# Reshaping a nanobody against a SUMO2-like protein

The target was a small ubiquitin-related modifier 2-like protein from Ipomoea.

Target sequence: MSGDDRMIELFILFHQDGIRSKVRCRRDKMTKILLVAYCDKKQLEYGDIRFLYEGKRLPVKKTPNEMGMKDGDEIEAFMNVQGGGLLAI

Starting nanobody, numbered sequentially: EVQLVESGGGLVQTGGSLRLSCTASGSPINSGRIGWYRQVPGTQYELVAGIFPGDVIIYEDSVKGRFTISRDNAKNTLYLQMNSLKPEDTGMYYCAGNLGGRRELSWGQGTQVTVSS

All structures were computed, and every effect on binding is a prediction that no experiment has checked.

## 1. F52I and Y59S

Our first candidate combined F52I and Y59S, both in the binder's CDR2, and was predicted to be very harmful. Phe52 had rested against Ala37 and Lys41 on the target's helix, while Tyr59 had lain along target Lys22 and shared a backbone hydrogen bond with it. With both rings gone, no reliable complex emerged. Lost packing was a plausible cause, at either position or both.

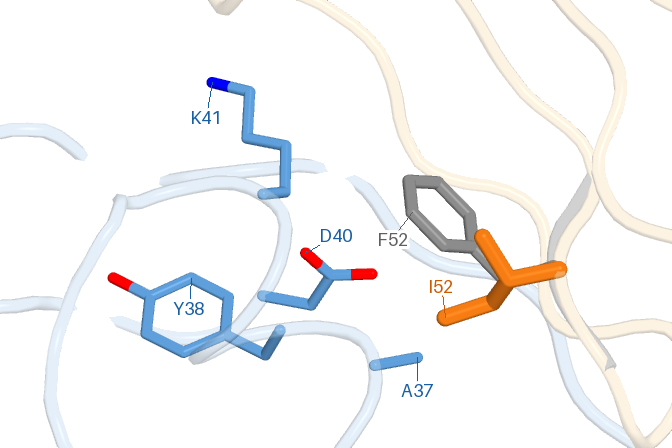
F52I overlaid on the earlier pose near target Ala37, Tyr38, Asp40 and Lys41, with the old side chain gray, the new one orange and target residues blue. These views use one predicted model apiece and draw its polar contacts as dashes; the discussion ignores those that don't recur across predictions.

## 2. F52D and I57W

Pairing F52D with I57W was expected to reduce affinity sharply. Binder Ile57 had hydrogen-bonded to target Arg24 through the backbone, which tryptophan could in principle also do. Aspartate, however, put a small, charged group where Phe52 had covered the helix. That looked a poor match, but the binder's placement became uncertain, and we could not separate the two swaps.

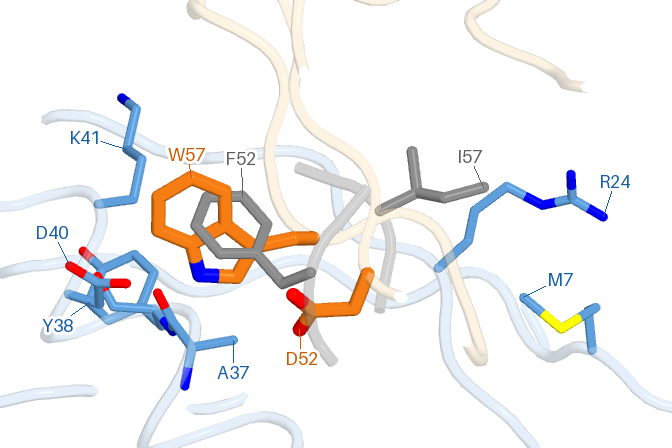
I57W and F52D on the earlier pose, with target Arg24, Ala37, Asp40 and Lys41.

## 3. D55L and I58F

Next came D55L with I58F, together predicted to be highly harmful. Binder Asp55 had formed a salt bridge with target Arg26, something leucine cannot do. Ile58 had nestled among target Val23, Ala37, Tyr38 and Lys41, and phenylalanine at least kept that position hydrophobic. The missing charge was a reasonable suspect, although this pair alone could not establish it.

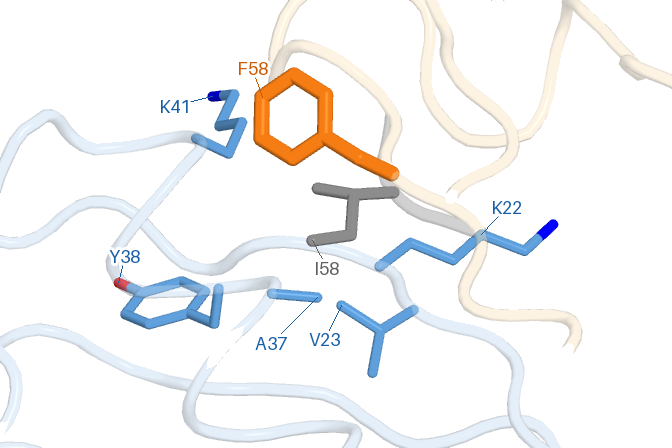
I58F superimposed on the earlier pose among target Val23, Ala37, Tyr38 and Lys41.

## 4. D55G

On its own, D55G was expected to reduce affinity greatly. Glycine removed the side chain that had both touched target Arg26 and paired with its charge, and no convincing binding mode remained. This suggested that the acid helped anchor CDR2, though glycine may also have loosened the loop.

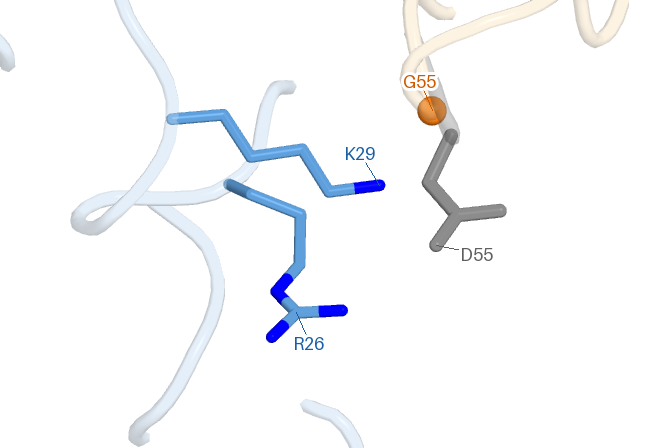
D55G laid over the earlier pose beside target Arg26 and Lys29.

## 5. I57K and I58D

The prediction for I57K with I58D was that they would be severely harmful. Lysine brought a positive charge to the binder position that had paired its backbone with target Arg24. Aspartate placed a negative one in the largely nonpolar patch around target Val23 and Tyr38. Either repulsion or the cost of burying a charge could explain why the complex was no longer well defined.

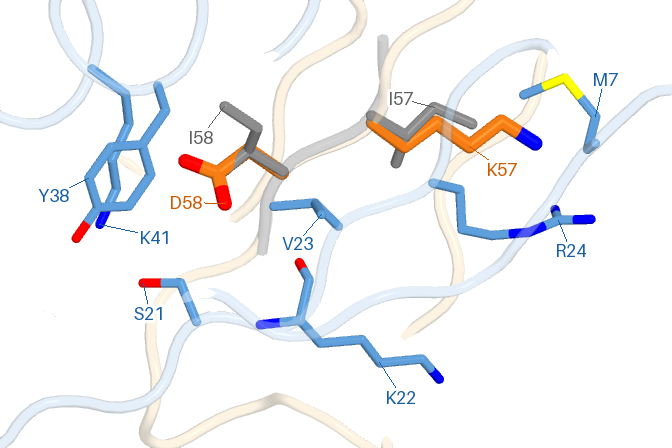
I58D and I57K on the earlier pose, near target Val23, Arg24, Tyr38 and Lys41.

## 6. D55E and Y59E

Together, D55E and Y59E were predicted to be helpful. Binder Glu55 preserved the salt bridge to target Arg26. Glu59 kept the backbone hydrogen bond to target Lys22 and exchanged tyrosine's packing for a salt bridge with that lysine. In the framework, Leu47 came against target Lys41 and Lys64 stopped packing against target Lys22, while in CDR2 Ile58 lost touch with target Ala37.

An extra acid plausibly suited this basic strand, although neither swap could take sole credit. We carried both forward in what was now the best design so far.

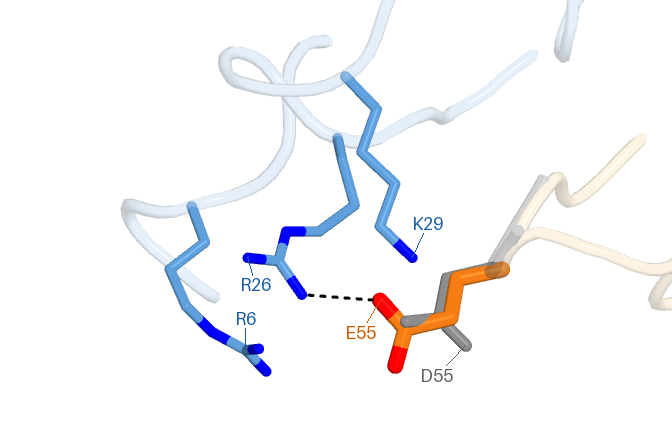
D55E shown with target Arg6, Arg26 and Lys29.

## 7. F52N and E59D

Adding F52N and E59D to that design was expected to reduce affinity substantially. Binder Phe52 had spanned target Ala37, Asp40 and Lys41, a surface that small, polar asparagine would struggle to cover. Aspartate retained the charge of Glu59 but had less reach toward target Lys22. The model was too uncertain to tell us which change mattered more.

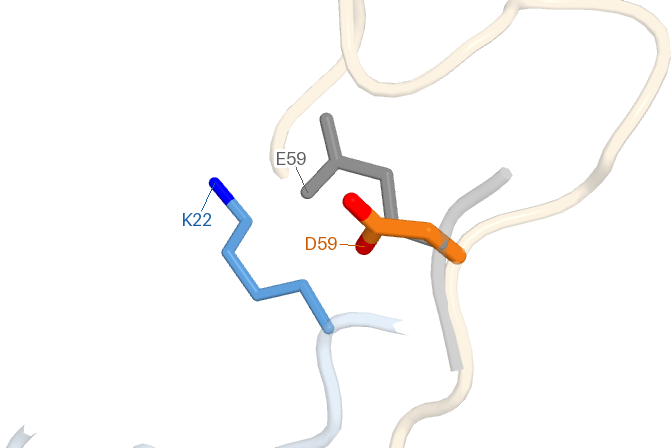
E59D next to target Lys22.

## 8. V56M and I57R

The candidate carrying V56M and I57R was predicted to be very harmful. Binder Val56 had fitted against Ile33, Leu34 and Ala37 of the target's helix, and Ile57 had lain against target Arg24 as well as bonding to its backbone. Methionine may have crowded the helix, or the two arginines may have repelled each other. With no dependable complex, both remained conjectures.

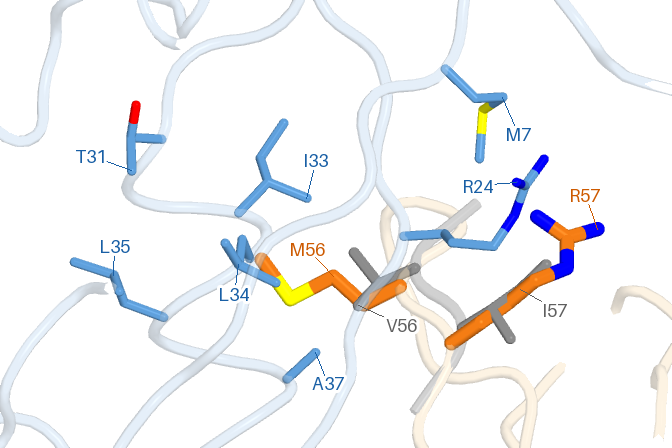
V56M and I57R overlaid on the earlier pose, with target Arg24, Ile33, Leu34 and Ala37.

## 9. G54N

The single swap G54N was expected to cause a large reduction in affinity. Binder Gly54 had only grazed target Arg26, Lys29 and Ile33, so its contacts did little to explain the result. Perhaps there was no room for a side chain, or the CDR2 turn needed backbone angles that glycine adopts most easily.

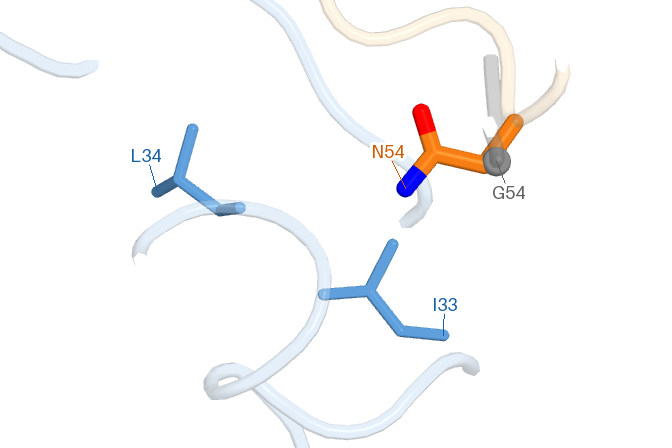
G54N placed on the earlier pose near target Ile33 and Leu34.

## 10. R33V and E55D

R33V, in CDR1, together with E55D was predicted to be harmful. Binder Arg33 had leaned on target Asp40 and formed a salt bridge with it, whereas valine made no lasting contact with the target. Asp55 kept the bridge to target Arg26 but no longer packed against it, and Ile58 regained target Ala37. The lost charge pair at position 33 seemed the likelier cause, though the shorter acid may have contributed.

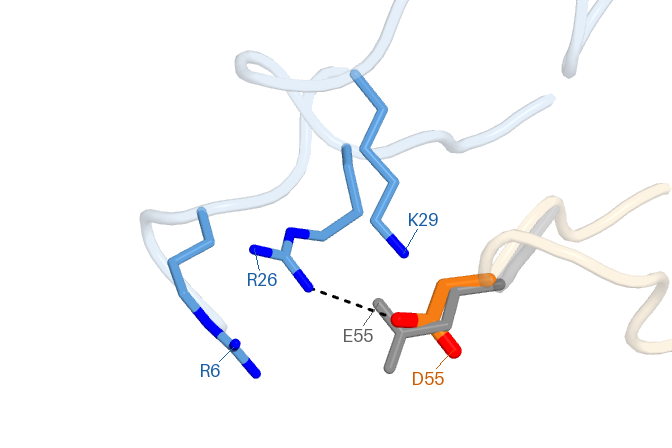
E55D alongside target Arg6, Arg26 and Lys29.

## 11. I58F

Made alone on the best design so far, I58F was expected to enhance affinity. Binder Ile58 had been touching target Val23, Tyr38 and Lys41, and phenylalanine kept these while also reaching Ala37. The ring apparently filled the space between strand and helix well enough to outweigh the loss of the backbone hydrogen bond from binder Glu59 to target Lys22.

We kept Phe58. Its showing here also pointed to D55L as the probable liability in candidate 3, although the surrounding sequence had changed since then.

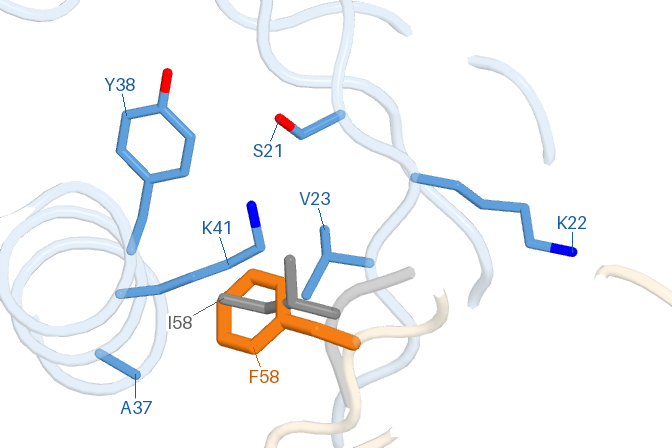
I58F among target Val23, Ala37, Tyr38 and Lys41.

## 12. V56L and F58D

Combining V56L with F58D was predicted to be extremely harmful, and the nanobody could not be placed with confidence. Leucine lengthened the side chain facing target Ile33, Leu34 and Ala37. Aspartate replaced the ring against target Val23 and Tyr38 with a small acid. As in candidate 5, a charge at binder position 58 looked ill-suited, but it had again come with a second swap.

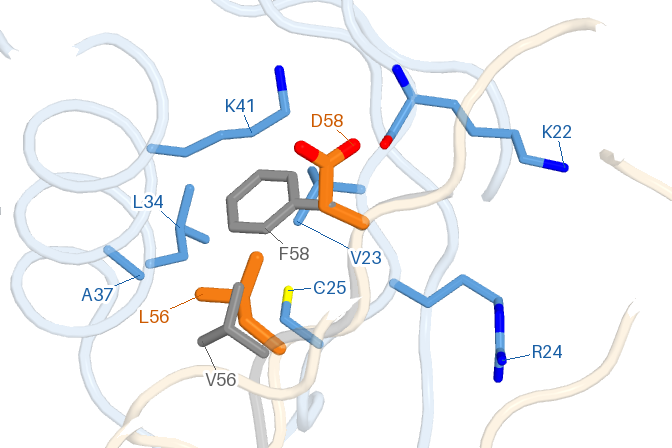
F58D and V56L superimposed on the earlier pose, near target Val23, Leu34, Ala37 and Lys41.

## 13. V56L and F58Q

With V56L and F58Q, we again expected a steep reduction in affinity. Glutamine carried no charge, but it was still a polar substitute for a ring that had packed between the target's strand and helix. That fitted a need for a hydrophobic residue at binder position 58. Because this candidate shared Leu56 with the previous one, crowding near target Leu34 could equally have explained both.

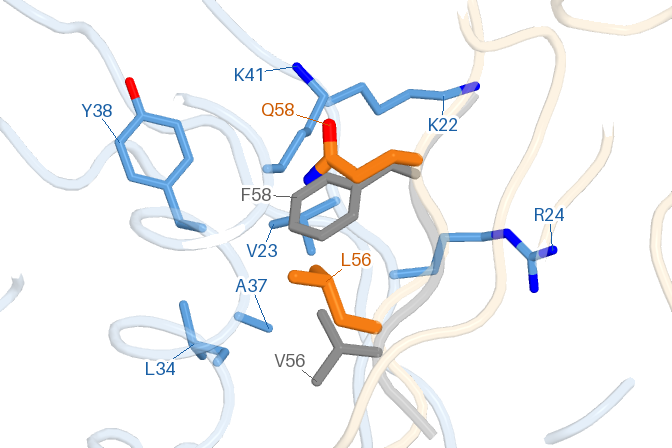
V56L and F58Q on the earlier pose, with target Val23, Leu34, Ala37 and Tyr38.

## 14. G54I

G54I was predicted to be strongly harmful. Where binder Gly54 had merely brushed target Arg26, Lys29 and Ile33, a branched hydrophobic residue left no trustworthy arrangement of the two proteins. Polar and nonpolar replacements had now fared alike, which suggested a constraint of space or loop shape.

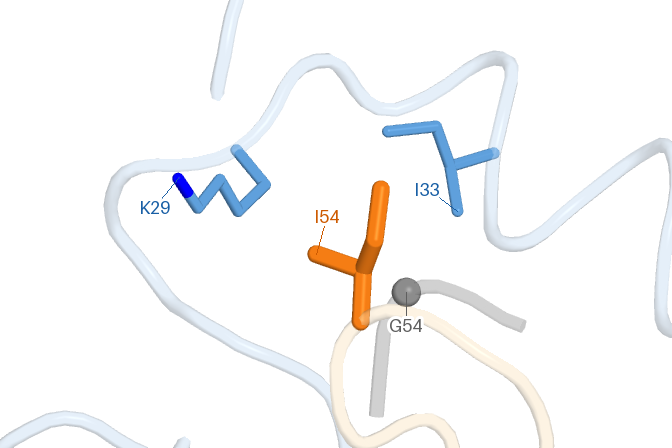
G54I close to target Lys29 and Ile33.

## 15. E55R

Reversing a charge with E55R was expected to reduce affinity drastically. In the best design so far, binder Glu55 had made salt bridges with target Arg6 and Arg26. Arginine could form neither and would presumably be repelled by both. Along with the glycine and leucine candidates, this argued for an acid at position 55.

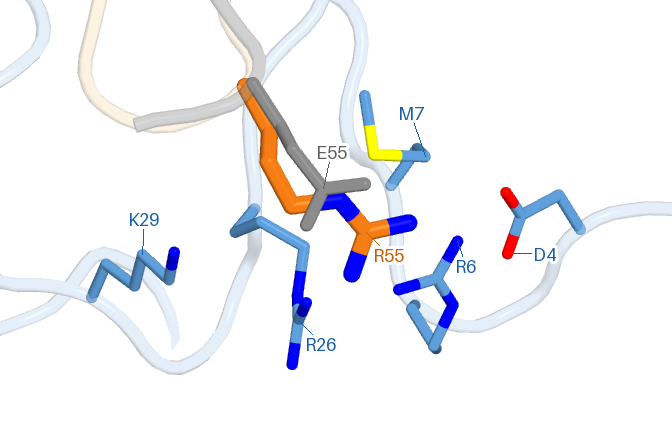
E55R overlaid on the earlier pose beside target Arg6, Arg26 and Lys29.

## 16. E59L

For E59L, the predicted effect was very harmful. Binder Glu59 had by now been forming salt bridges with both Lys22 and Arg24 on the target's strand. Leucine offered neither that charge nor the broad ring of the original tyrosine, which may be why the model failed to settle on a complex.

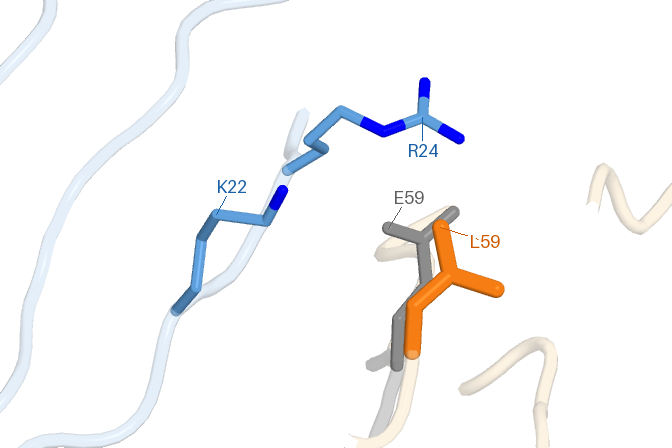
E59L laid over the earlier pose, facing target Lys22 and Arg24.

## 17. R33K

The conservative swap R33K was predicted to be helpful, and we carried it forward. Like arginine before it, binder Lys33 packed against target Asp40 and formed a salt bridge with it. The unchanged contacts did not explain the gain, though lysine's smaller charged tip may have fitted more easily.

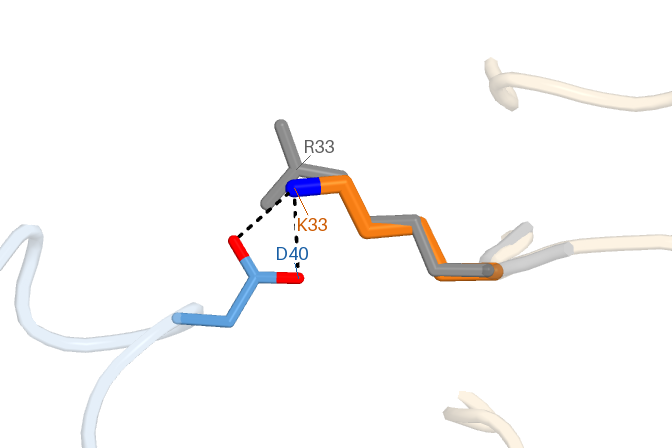
R33K next to target Asp40.

## 18. F52V

By itself, F52V was expected to reduce affinity markedly. Binder Phe52 had covered target Ala37, Asp40 and Lys41, and with valine there was no credible binding mode. Unlike the earlier swaps here, this one isolated the position. Being hydrophobic was apparently not enough, and the size or flat face of the ring probably mattered.

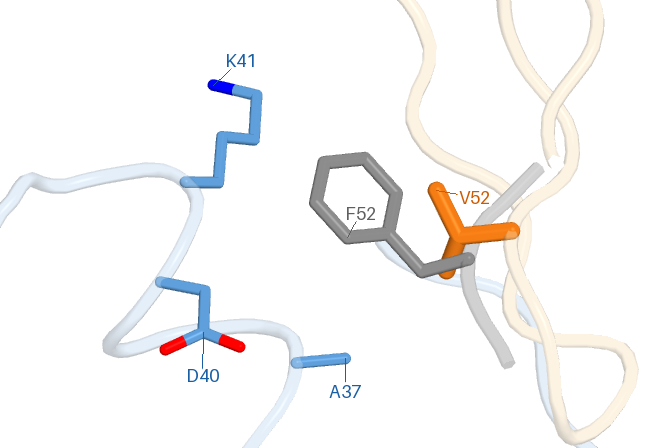
F52V near target Ala37, Asp40 and Lys41.

## The resulting design and the target's preferences

The best design overall came from candidate 17 and carried R33K, D55E, I58F and Y59E. Its interface was modeled with confidence, and its predicted binding was far better than that of the starting nanobody.

Final sequence: EVQLVESGGGLVQTGGSLRLSCTASGSPINSGKIGWYRQVPGTQYELVAGIFPGEVIFEEDSVKGRFTISRDNAKNTLYLQMNSLKPEDTGMYYCAGNLGGRRELSWGQGTQVTVSS

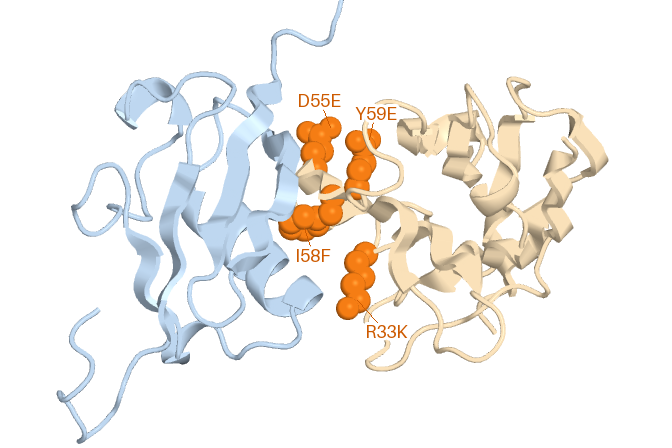
The whole final complex, with the target pale blue, the binder pale orange and the side chains that differ from the start as orange spheres.

So what did this target want from a binder? The predictions favored a hydrophobic center, supplied by CDR2. Phe52 covered the target's helix at Ala37, Asp40 and Lys41, Val56 sat against target Ile33, Leu34 and Ala37, and Phe58 lay between that helix and target Val23. Binder Ile57 tied the loop to the strand through a backbone hydrogen bond with target Arg24.

Around that center, the predictions favored complementary charges. Binder Glu55 paired with target Arg26 and Lys29, and Glu59 with target Lys22 and Arg24. From CDR1, a basic residue at position 33 met target Asp40, with lysine preferred to arginine.

The clearest things to avoid were adding a side chain at binder position 54, shrinking Phe52, removing or reversing the charge at 55, and putting leucine in place of Glu59. The predictions also leaned against larger residues at 56, bulky or basic ones at 57, polar ones at 58 and a neutral one at 33, although those swaps were only ever tried in pairs.